# A nanobody against a DUF2604 domain-containing protein

A glutamine projects from a strand in the middle of this site, offering an amide that can both donate and accept hydrogen bonds. It belongs to a DUF2604 domain-containing protein from Nitrososphaeria, and the binder facing it is a nanobody (VHH). All structures and outcomes described here come from computation, and none has been measured.

Target sequence: MSSQSSNQDTRGNTPRFQVIFVIQGREFPVTVNANQAIRGAVQQALHDSGNQGSADGWQLRTEDGHLLDLQQSFESQGITSTVKLFLSKGAGRGG

Starting binder: EVQLVESGGGLVQAGGSLRLSCVASGITISNSGMAWYRQPPGNERDWVATIDSRRTYYADSVKGRFTVSRDNAKNTLYLQMNSLEPEDTATYYCWDFDSQIWGQGTLVTVSS

Folding the sequences together gives this model.
């Protein structure tokens, strides 16, 4: 089809899914689209958990420990369906 | 337009089982992720379980005891609750990701 206004003025029909953020042992689901930037969802989960401020200084990891880039979209990091992700302060200290 | 109707709640002894149902209309559940939440008396609504396509996830407090599933032919979401504990007492709600609609809730009371 031609490039007329068939899908441009609707937010794309991107399926919604949940990222279940684990923060300090508690779970905070955020409903997202795959093309959404990860940082925004992280900020929502931090707010929901009572952690104010920006996502700066926090690290987001998959269950198997893979670090995710908060400046990228979920889909660019291979996240396109519901998943648990782990959010922690990135101080790198053992205790 | 979209309606979610929970049922199956009731009074049950600790260690017992219940199966909750959430019948959906106005959506086709096979195309949408859905979740169960619960609200204990006097507390905020807590996430319980999520089903999305073929993946399921559970809050740690219910993992191994609760199972979420769906029957696409009946357009119904289920929560099988086994080994119930008094801490599971709550009103249980289903939630649809796309419409962001809650059901009316069904009360589960677990006595010791």
């Amino acid at each position: 089809m031609s490039s007329q206004s068939s899908n441009q003025d609707t937010r794309g029909n991107t399926p919604r899914f949940q990222v279940i953020f684990v923060i300090q042992g508690r779970e905070f689901p955020v409903t997202v689209n795959a093309n959404q930037a990860i940082r925004g969802a992280v900020q929502q989960a931090l707010h929901d958990s009572g952690n104010q401020g920006s996502a700066d200084g926090w690290q987001l990891r998959t269950e198997d420990g893979h670090l995710l880039d908060l400046q990228q979209s979920f889909e660019s990091q291979g996240i396109t369906s519901t998943v648990k992700l782990f959010l922690s302060k990135g101080a790198g200290r053992g205790g | 337009e979209v309606q979610l109707v929970e049922s199956g709640g009731g009074l049950v002894q600790a260690g017992g089982s219940l199966r909750l149902s959430c019948v959906a209309s106005g959506i086709t559940i096979s195309n949408s992720g859905m979740a169960w939440y619960r609200q204990p008396p006097g507390n905020e609504r807590d996430w319980v379980a999520t089903i999305d396509s073929r993946r399921t996830y559970y809050a740690d407090s219910v993992k191994g005891r609760f199972t979420v599933s769906r029957d696409n032919a009946k357009n119904t979401l289920y929560l099988q609750m086994n080994s119930l504990e008094p801490e599971d007492t709550a009103t249980y709600y289903c939630w649809d990701f796309d419409s962001q609609i809650w059901g009316q809730g069904t009360l589960v009371t677990v006595s010791s």

Residues are numbered sequentially along each chain, without an antibody numbering scheme. The glutamine is the target's Gln18, and in the starting model it forms hydrogen bonds with the binder's Tyr37 and Thr50. The binder's framework residue Trp47 lies against the target's Ile20, Glu27 and Pro29. CDR2 meets the target from Ser81 to Lys84, while CDR3 covers its Arg16, Phe17 and Gln18. Each mutant is made from, and compared with, the best design so far, called the reference. Every edit is in the binder.

1. The first mutant combines Y57R in CDR2 with D98Q in CDR3. The binder's Tyr57 rests on the target's Ile20, Thr82 and Val83 and hydrogen-bonds to the Thr82 backbone, whereas Asp98 only grazes the target's Arg16. According to the structural model, the pair greatly decreases binding, and neither edit is kept. The mutant cannot be placed reliably, so its contacts are unknown. Putting a charged, flexible arginine on a largely nonpolar patch is a plausible cause, but the loss of the acid near Arg16 may contribute.

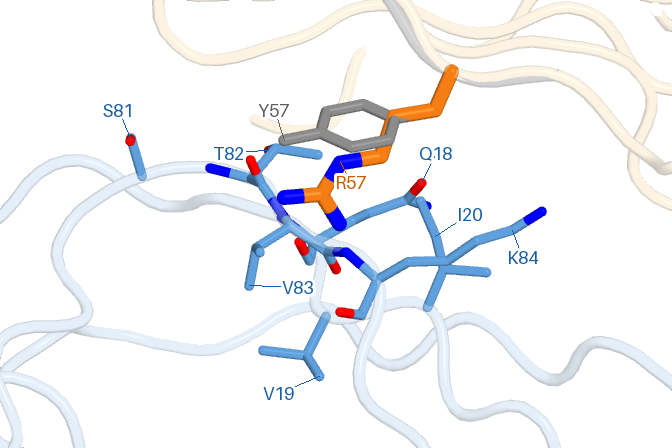
Y57R laid onto the reference pose near the target's Ile20, Thr82 and Val83, with the old side chain gray, the new one orange and target residues blue. The close-ups each come from a single predicted structure, whose polar contacts are dashed; only those that persist from model to model count as bonds in the text.

2. Here Y57R is paired with Y58W. Beside the ring of Tyr57, the binder's Tyr58 uses its backbone to hydrogen-bond to the target's Lys84. Once these edits are introduced, the predicted interaction weakens sharply, and the reference stands. Again no dependable arrangement emerges. Tryptophan could in principle make the same backbone bond, so suspicion falls on the arginine common to both mutants, although neither tests it alone.

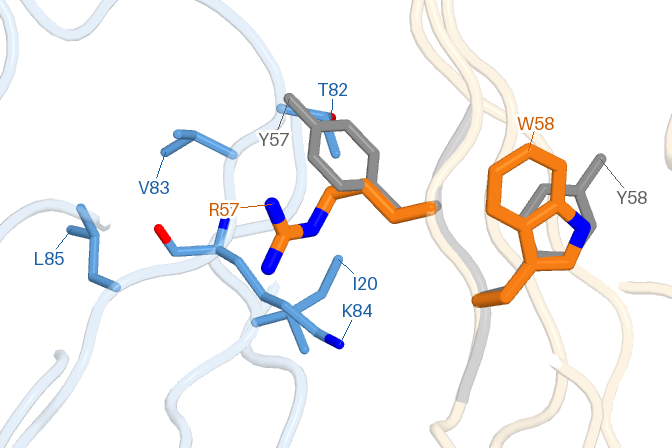
Y57R and Y58W laid onto the reference pose, with the target's Ile20, Thr82, Val83 and Lys84.

3. R55S and A59P both alter CDR2. The binder's Arg55 hydrogen-bonds to the target's Ser81 and the backbone of Thr82, and Ala59 brushes the target's Glu27. In comparison to the reference, this mutant shows essentially no change in predicted affinity and is not adopted. Ser55 makes no lasting contact, and Pro59 stays at the fringe of Glu27. The binder's Asp52 gains a hydrogen bond to the Thr82 backbone, while its Asp60 loses both a backbone hydrogen bond to Glu27 and a salt bridge to Lys84. The lost bonds may be worth little, or the new one may offset them.

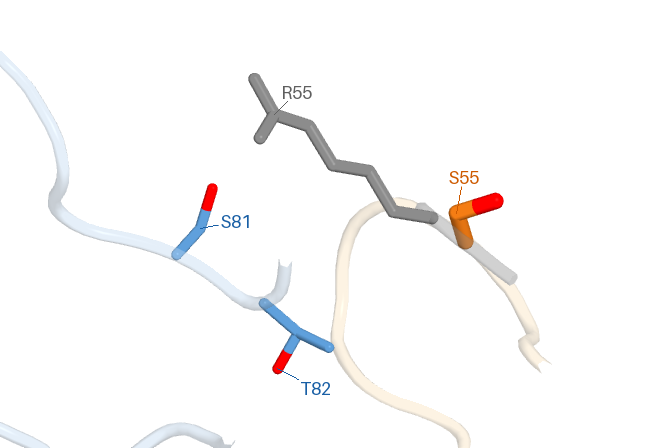
R55S beside the target's Ser81 and Thr82.

4. The next mutant carries A59R and F97I. The binder's Ala59 is marginal to the interface, while Phe97 in CDR3 lies across the target's Arg16, Phe17 and Gln18. The model indicates that these edits greatly increase binding, and the mutant becomes the reference. Ile97 covers the same residues, and Arg59 only skims Glu27. The binder's Thr50 now presses against Gln18, and its Asp52 bonds to the Thr82 backbone. Lost are the Tyr37 contact with Pro29, the Tyr57 hydrogen bond and the salt bridge from Asp60 to Lys84. A compact, branched side chain may seat better on the strand, and arginine may ease repulsion between the binder's Asp60 and the target's Glu27, but the credit cannot be divided.

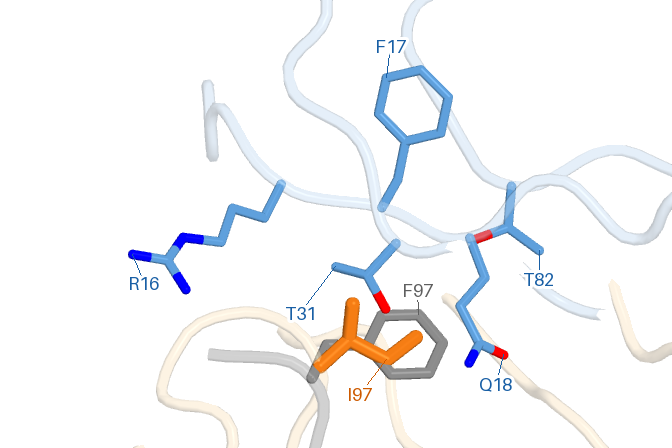
F97I with the target's Arg16, Phe17 and Gln18.

5. A35Q in CDR1 is combined with Y57T. The binder's Ala35 lies just within reach of the target's Gln18, and Tyr57 now rests on Thr82, Val83 and Lys84. With both edits in place, the modelled interaction weakens severely, and they are discarded. The complex has no well-defined geometry. Threonine may be too short to cover the surface under the ring, glutamine may crowd Gln18, or both may apply.

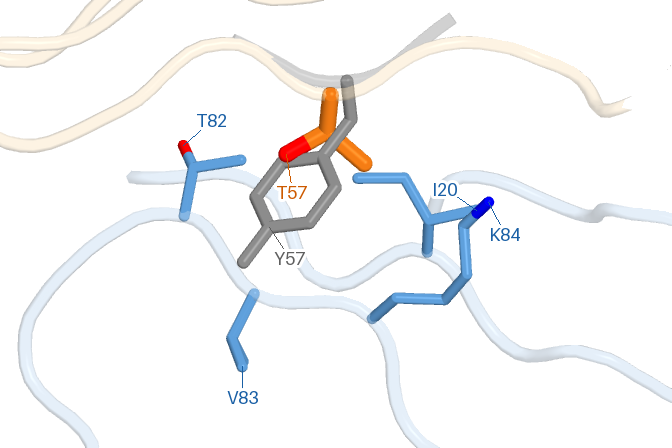
Y57T with the target's Ile20, Thr82, Val83 and Lys84.

6. W95H changes the base of CDR3, where the binder's tryptophan leans on the target's Gln18 and Thr31. Compared with the reference, the mutant shows a gain in predicted affinity and takes its place. His95 itself has no persistent contact with the target, but the loop around it finds new partners. The binder's Asp98 settles against Pro15 and forms a salt bridge with Arg16, and its Gln100 exchanges a hydrogen bond to Arg16 for one to Thr31. Ile97 gives up its contact with Arg16. The benefit appears indirect: removing the bulky indole probably lets CDR3 lie more favorably.

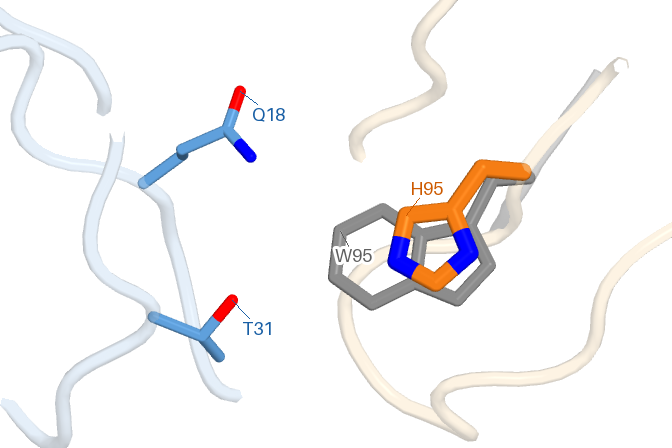
W95H near the target's Gln18 and Thr31.

7. I97M replaces the binder's isoleucine, which now sits on the target's Phe17, Gln18 and Thr31. According to the model, the edit decreases binding by a wide margin, so Ile97 stays. No trustworthy binding mode is found. Methionine is similar in size and also nonpolar, but it is unbranched and more flexible, which suggests that shape matters here as well as hydrophobicity.

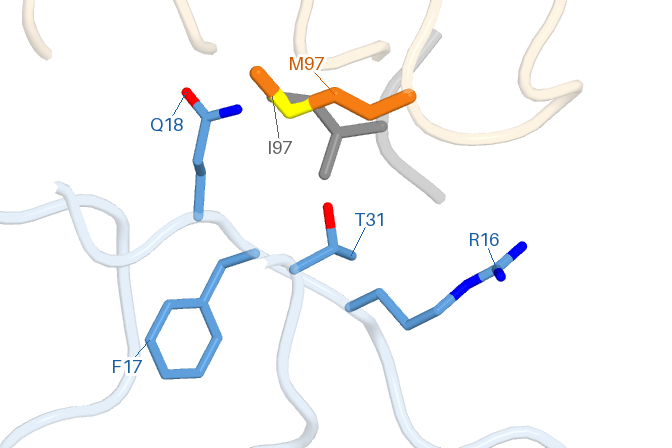
I97M with the target's Phe17, Gln18 and Thr31.

8. D52P alters a CDR2 aspartate that hydrogen-bonds to both the side chain and the backbone of the target's Thr82. Once proline is introduced, the predicted interaction weakens drastically, and the reference is retained. The position of the binder becomes uncertain. Proline has no polar side chain to replace the carboxylate, and its ring restricts the backbone, so lost bonds and a distorted loop are both possible causes.

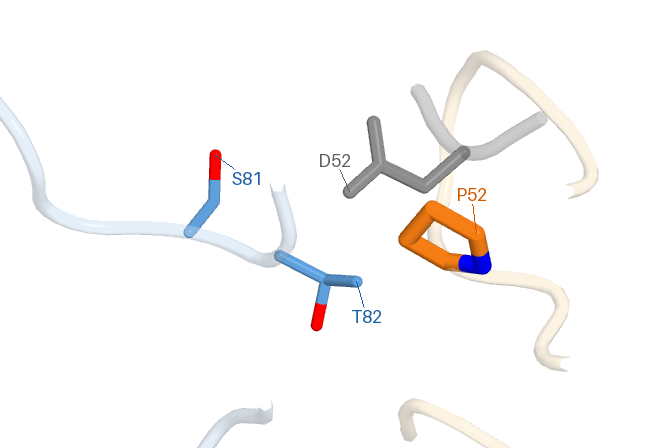
D52P beside the target's Ser81 and Thr82.

9. I97A returns to the binder residue lying on the target's Phe17, Gln18 and Thr31. Relative to the reference, the mutant shows a large loss of predicted affinity and is set aside. It has no reliable placement on the target. A methyl group probably covers too little of the strand. Taken with the methionine result, this suggests that the position needs both bulk and a well-defined shape.

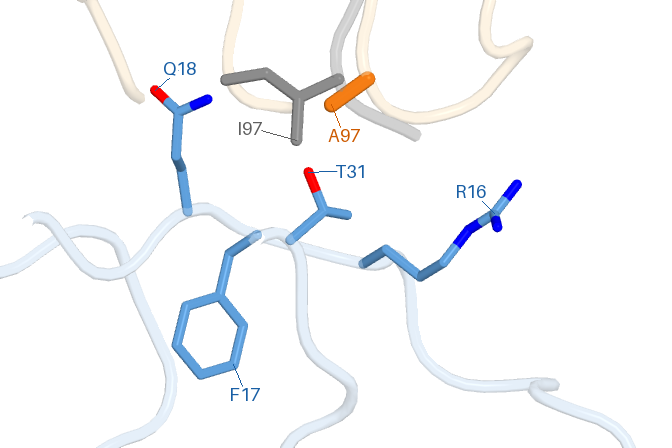
I97A laid onto the reference pose, with the target's Phe17, Gln18 and Thr31.

10. Y57F removes the hydroxyl from the binder's Tyr57, which in the current reference contacts the target's Ile20, Thr82, Val83 and Lys84 without a hydrogen bond. The structural model predicts that the edit increases binding, and this mutant becomes the reference. Phe57 remains on Ile20, Thr82 and Val83. The binder's Asp52 adds close contact with Thr82, while its Thr50 eases away from Gln18 but keeps the hydrogen bond. A hydroxyl without a partner is costly to shield from water, so the plain ring probably suits this patch better. That reading also fits the mutants with arginine or threonine here.

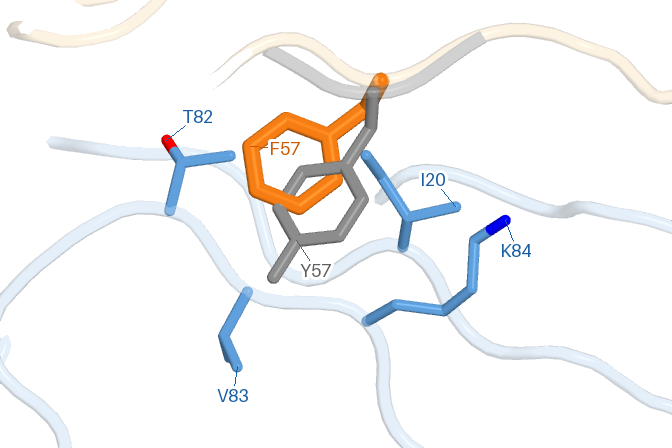
Y57F with the target's Ile20, Thr82, Val83 and Lys84.

11. I97M is now made in the background containing Phe57, where the binder's Ile97 contacts the target's Phe17 and Gln18. With methionine in place, the computed interaction weakens greatly, and the edit is dropped. This time the complex is defined well enough to inspect. Met97 touches the same residues, but the neighboring Asp98 loses its contact with the target's Pro15, along with its backbone hydrogen bond and salt bridge to Arg16. Isoleucine may therefore help to hold the next residue in position.

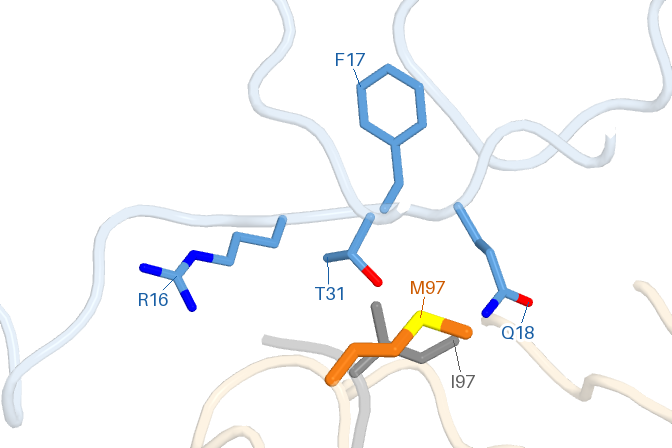
I97M with the target's Arg16, Phe17 and Gln18.

12. D98W changes that neighbor. The binder's Asp98 rests on the target's Pro15 and holds Arg16 through a salt bridge and through hydrogen bonds involving the backbones of both residues. In comparison to the reference, the mutant shows a steep loss of predicted affinity and is not carried forward. The binder shifts, and Trp98 lies against the target's Arg11 and Pro15, retaining its own backbone bond to Arg16. The added surface apparently cannot repay the loss of a carboxylate paired with a positive charge.

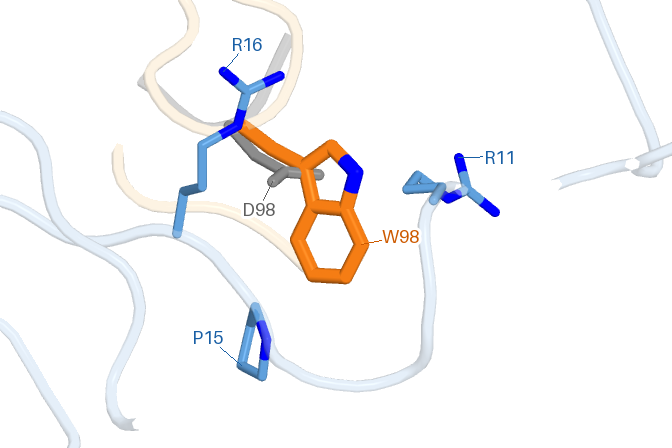
D98W with the target's Arg11, Pro15 and Arg16.

13. S99A removes a hydroxyl from a CDR3 serine that makes only glancing contact with the target's Arg16. According to the model, the edit decreases binding, and serine is kept. Ala99 meets the target's Arg11, the binder changes position, and its Gln100 loses the hydrogen bond to Thr31. Serine may support the conformation of the loop, although its direct contacts do not explain the effect.

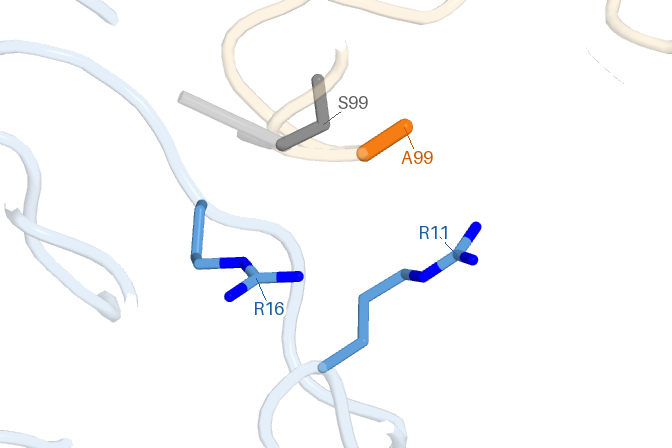
S99A near the target's Arg11 and Arg16.

14. D52P is made in the present reference, where the binder's Asp52 both nestles against the target's Thr82 and hydrogen-bonds to its side chain and backbone. Once the edit is introduced, the predicted interaction weakens sharply, leaving the reference unchanged. As before, the binder has no settled position. Having Phe57 nearby does not appear to make up for lost bonds or an altered CDR2 backbone.

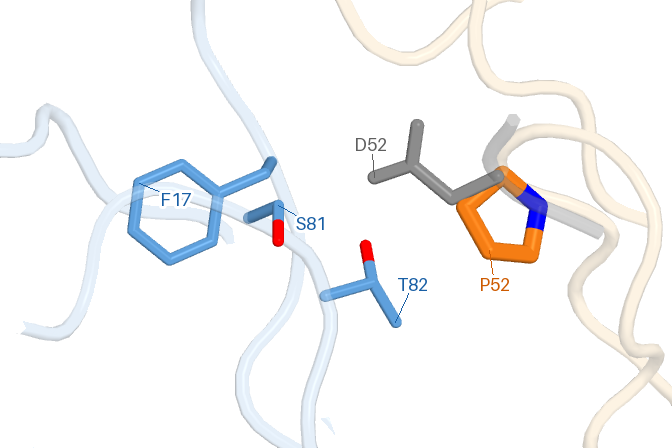
D52P with the target's Phe17, Ser81 and Thr82.

15. G33T adds a side chain in CDR1, where the binder's glycine has no sustained contact with the target. Against the reference, the mutant shows a loss of predicted affinity and is passed over. Thr33 lightly touches the target's Arg16, Phe17, Gln18 and Thr82 without engaging any of them firmly. The binder shifts, and the bond from its Gln100 to Thr31 disappears. Glycine probably leaves clearance that the two surfaces need.

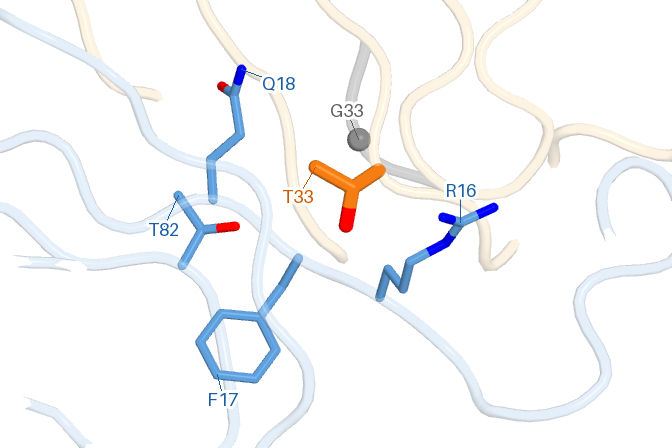
G33T with the target's Arg16, Phe17, Gln18 and Thr82.

16. T50Q lengthens a CDR2 residue that hydrogen-bonds to the target's Gln18. In the structural model, the edit greatly decreases binding, and Thr50 is retained. Gln50 still bonds to Gln18, but the binder's Asp98 loses its salt bridge to Arg16 and its Gln100 loses the bond to Thr31. A longer side chain may satisfy the same partner only at the expense of the fit along CDR3.

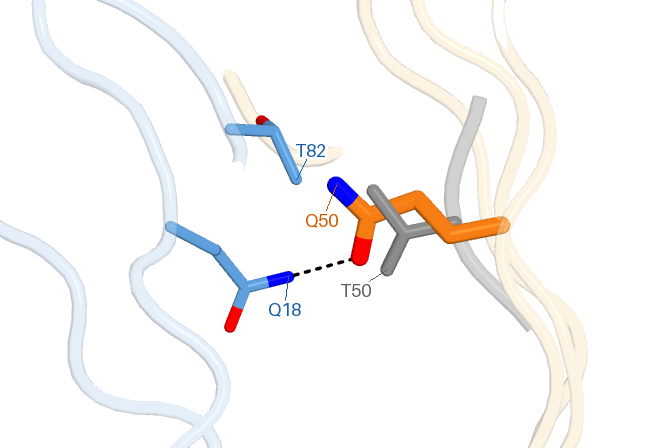
T50Q with the target's Gln18 and Thr82.

The best design overall is mutant 10, which carries Y57F, A59R, W95H and F97I. Its interface is modelled with confidence, and it is predicted to bind far better than the starting nanobody.

Final binder: EVQLVESGGGLVQAGGSLRLSCVASGITISNSGMAWYRQPPGNERDWVATIDSRRTFYRDSVKGRFTVSRDNAKNTLYLQMNSLEPEDTATYYCHDIDSQIWGQGTLVTVSS

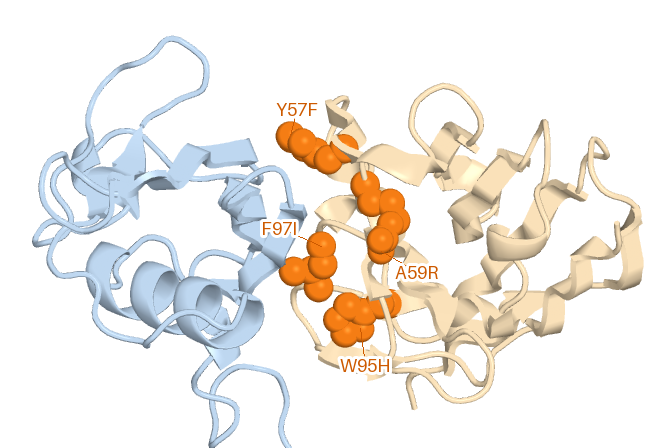
The whole final complex, with the target pale blue, the binder pale orange and the side chains that differ from the start shown as orange spheres.

The predictions favor a binder that meets the target's Gln18 with hydrogen bonds from Tyr37 and a short polar residue, Thr50, and places shaped nonpolar side chains on either side. Phenylalanine at binder position 57 suits the target's Ile20, Thr82 and Val83, and isoleucine at 97 suits its Phe17 and Gln18. The binder's Trp47 covers Ile20, Glu27 and Pro29, though no mutant tests it. Aspartates are favored at 52, to bond with the target's Thr82, and at 98, to pair with its Arg16. Histidine is preferred to tryptophan at 95, apparently because it lets Asp98 reach that partner and Gln100 reach the target's Thr31. The binder's Arg55 seems less critical.

The same predictions argue against proline at binder position 52, methionine or alanine at 97, tryptophan at 98, alanine at 99, and added bulk at 33 or 50. Arginine and threonine at 57 are also suspect, although each appears only alongside another edit. At this site, the models favor side chains that leave the neighboring polar contacts aligned over those that simply touch more of the target.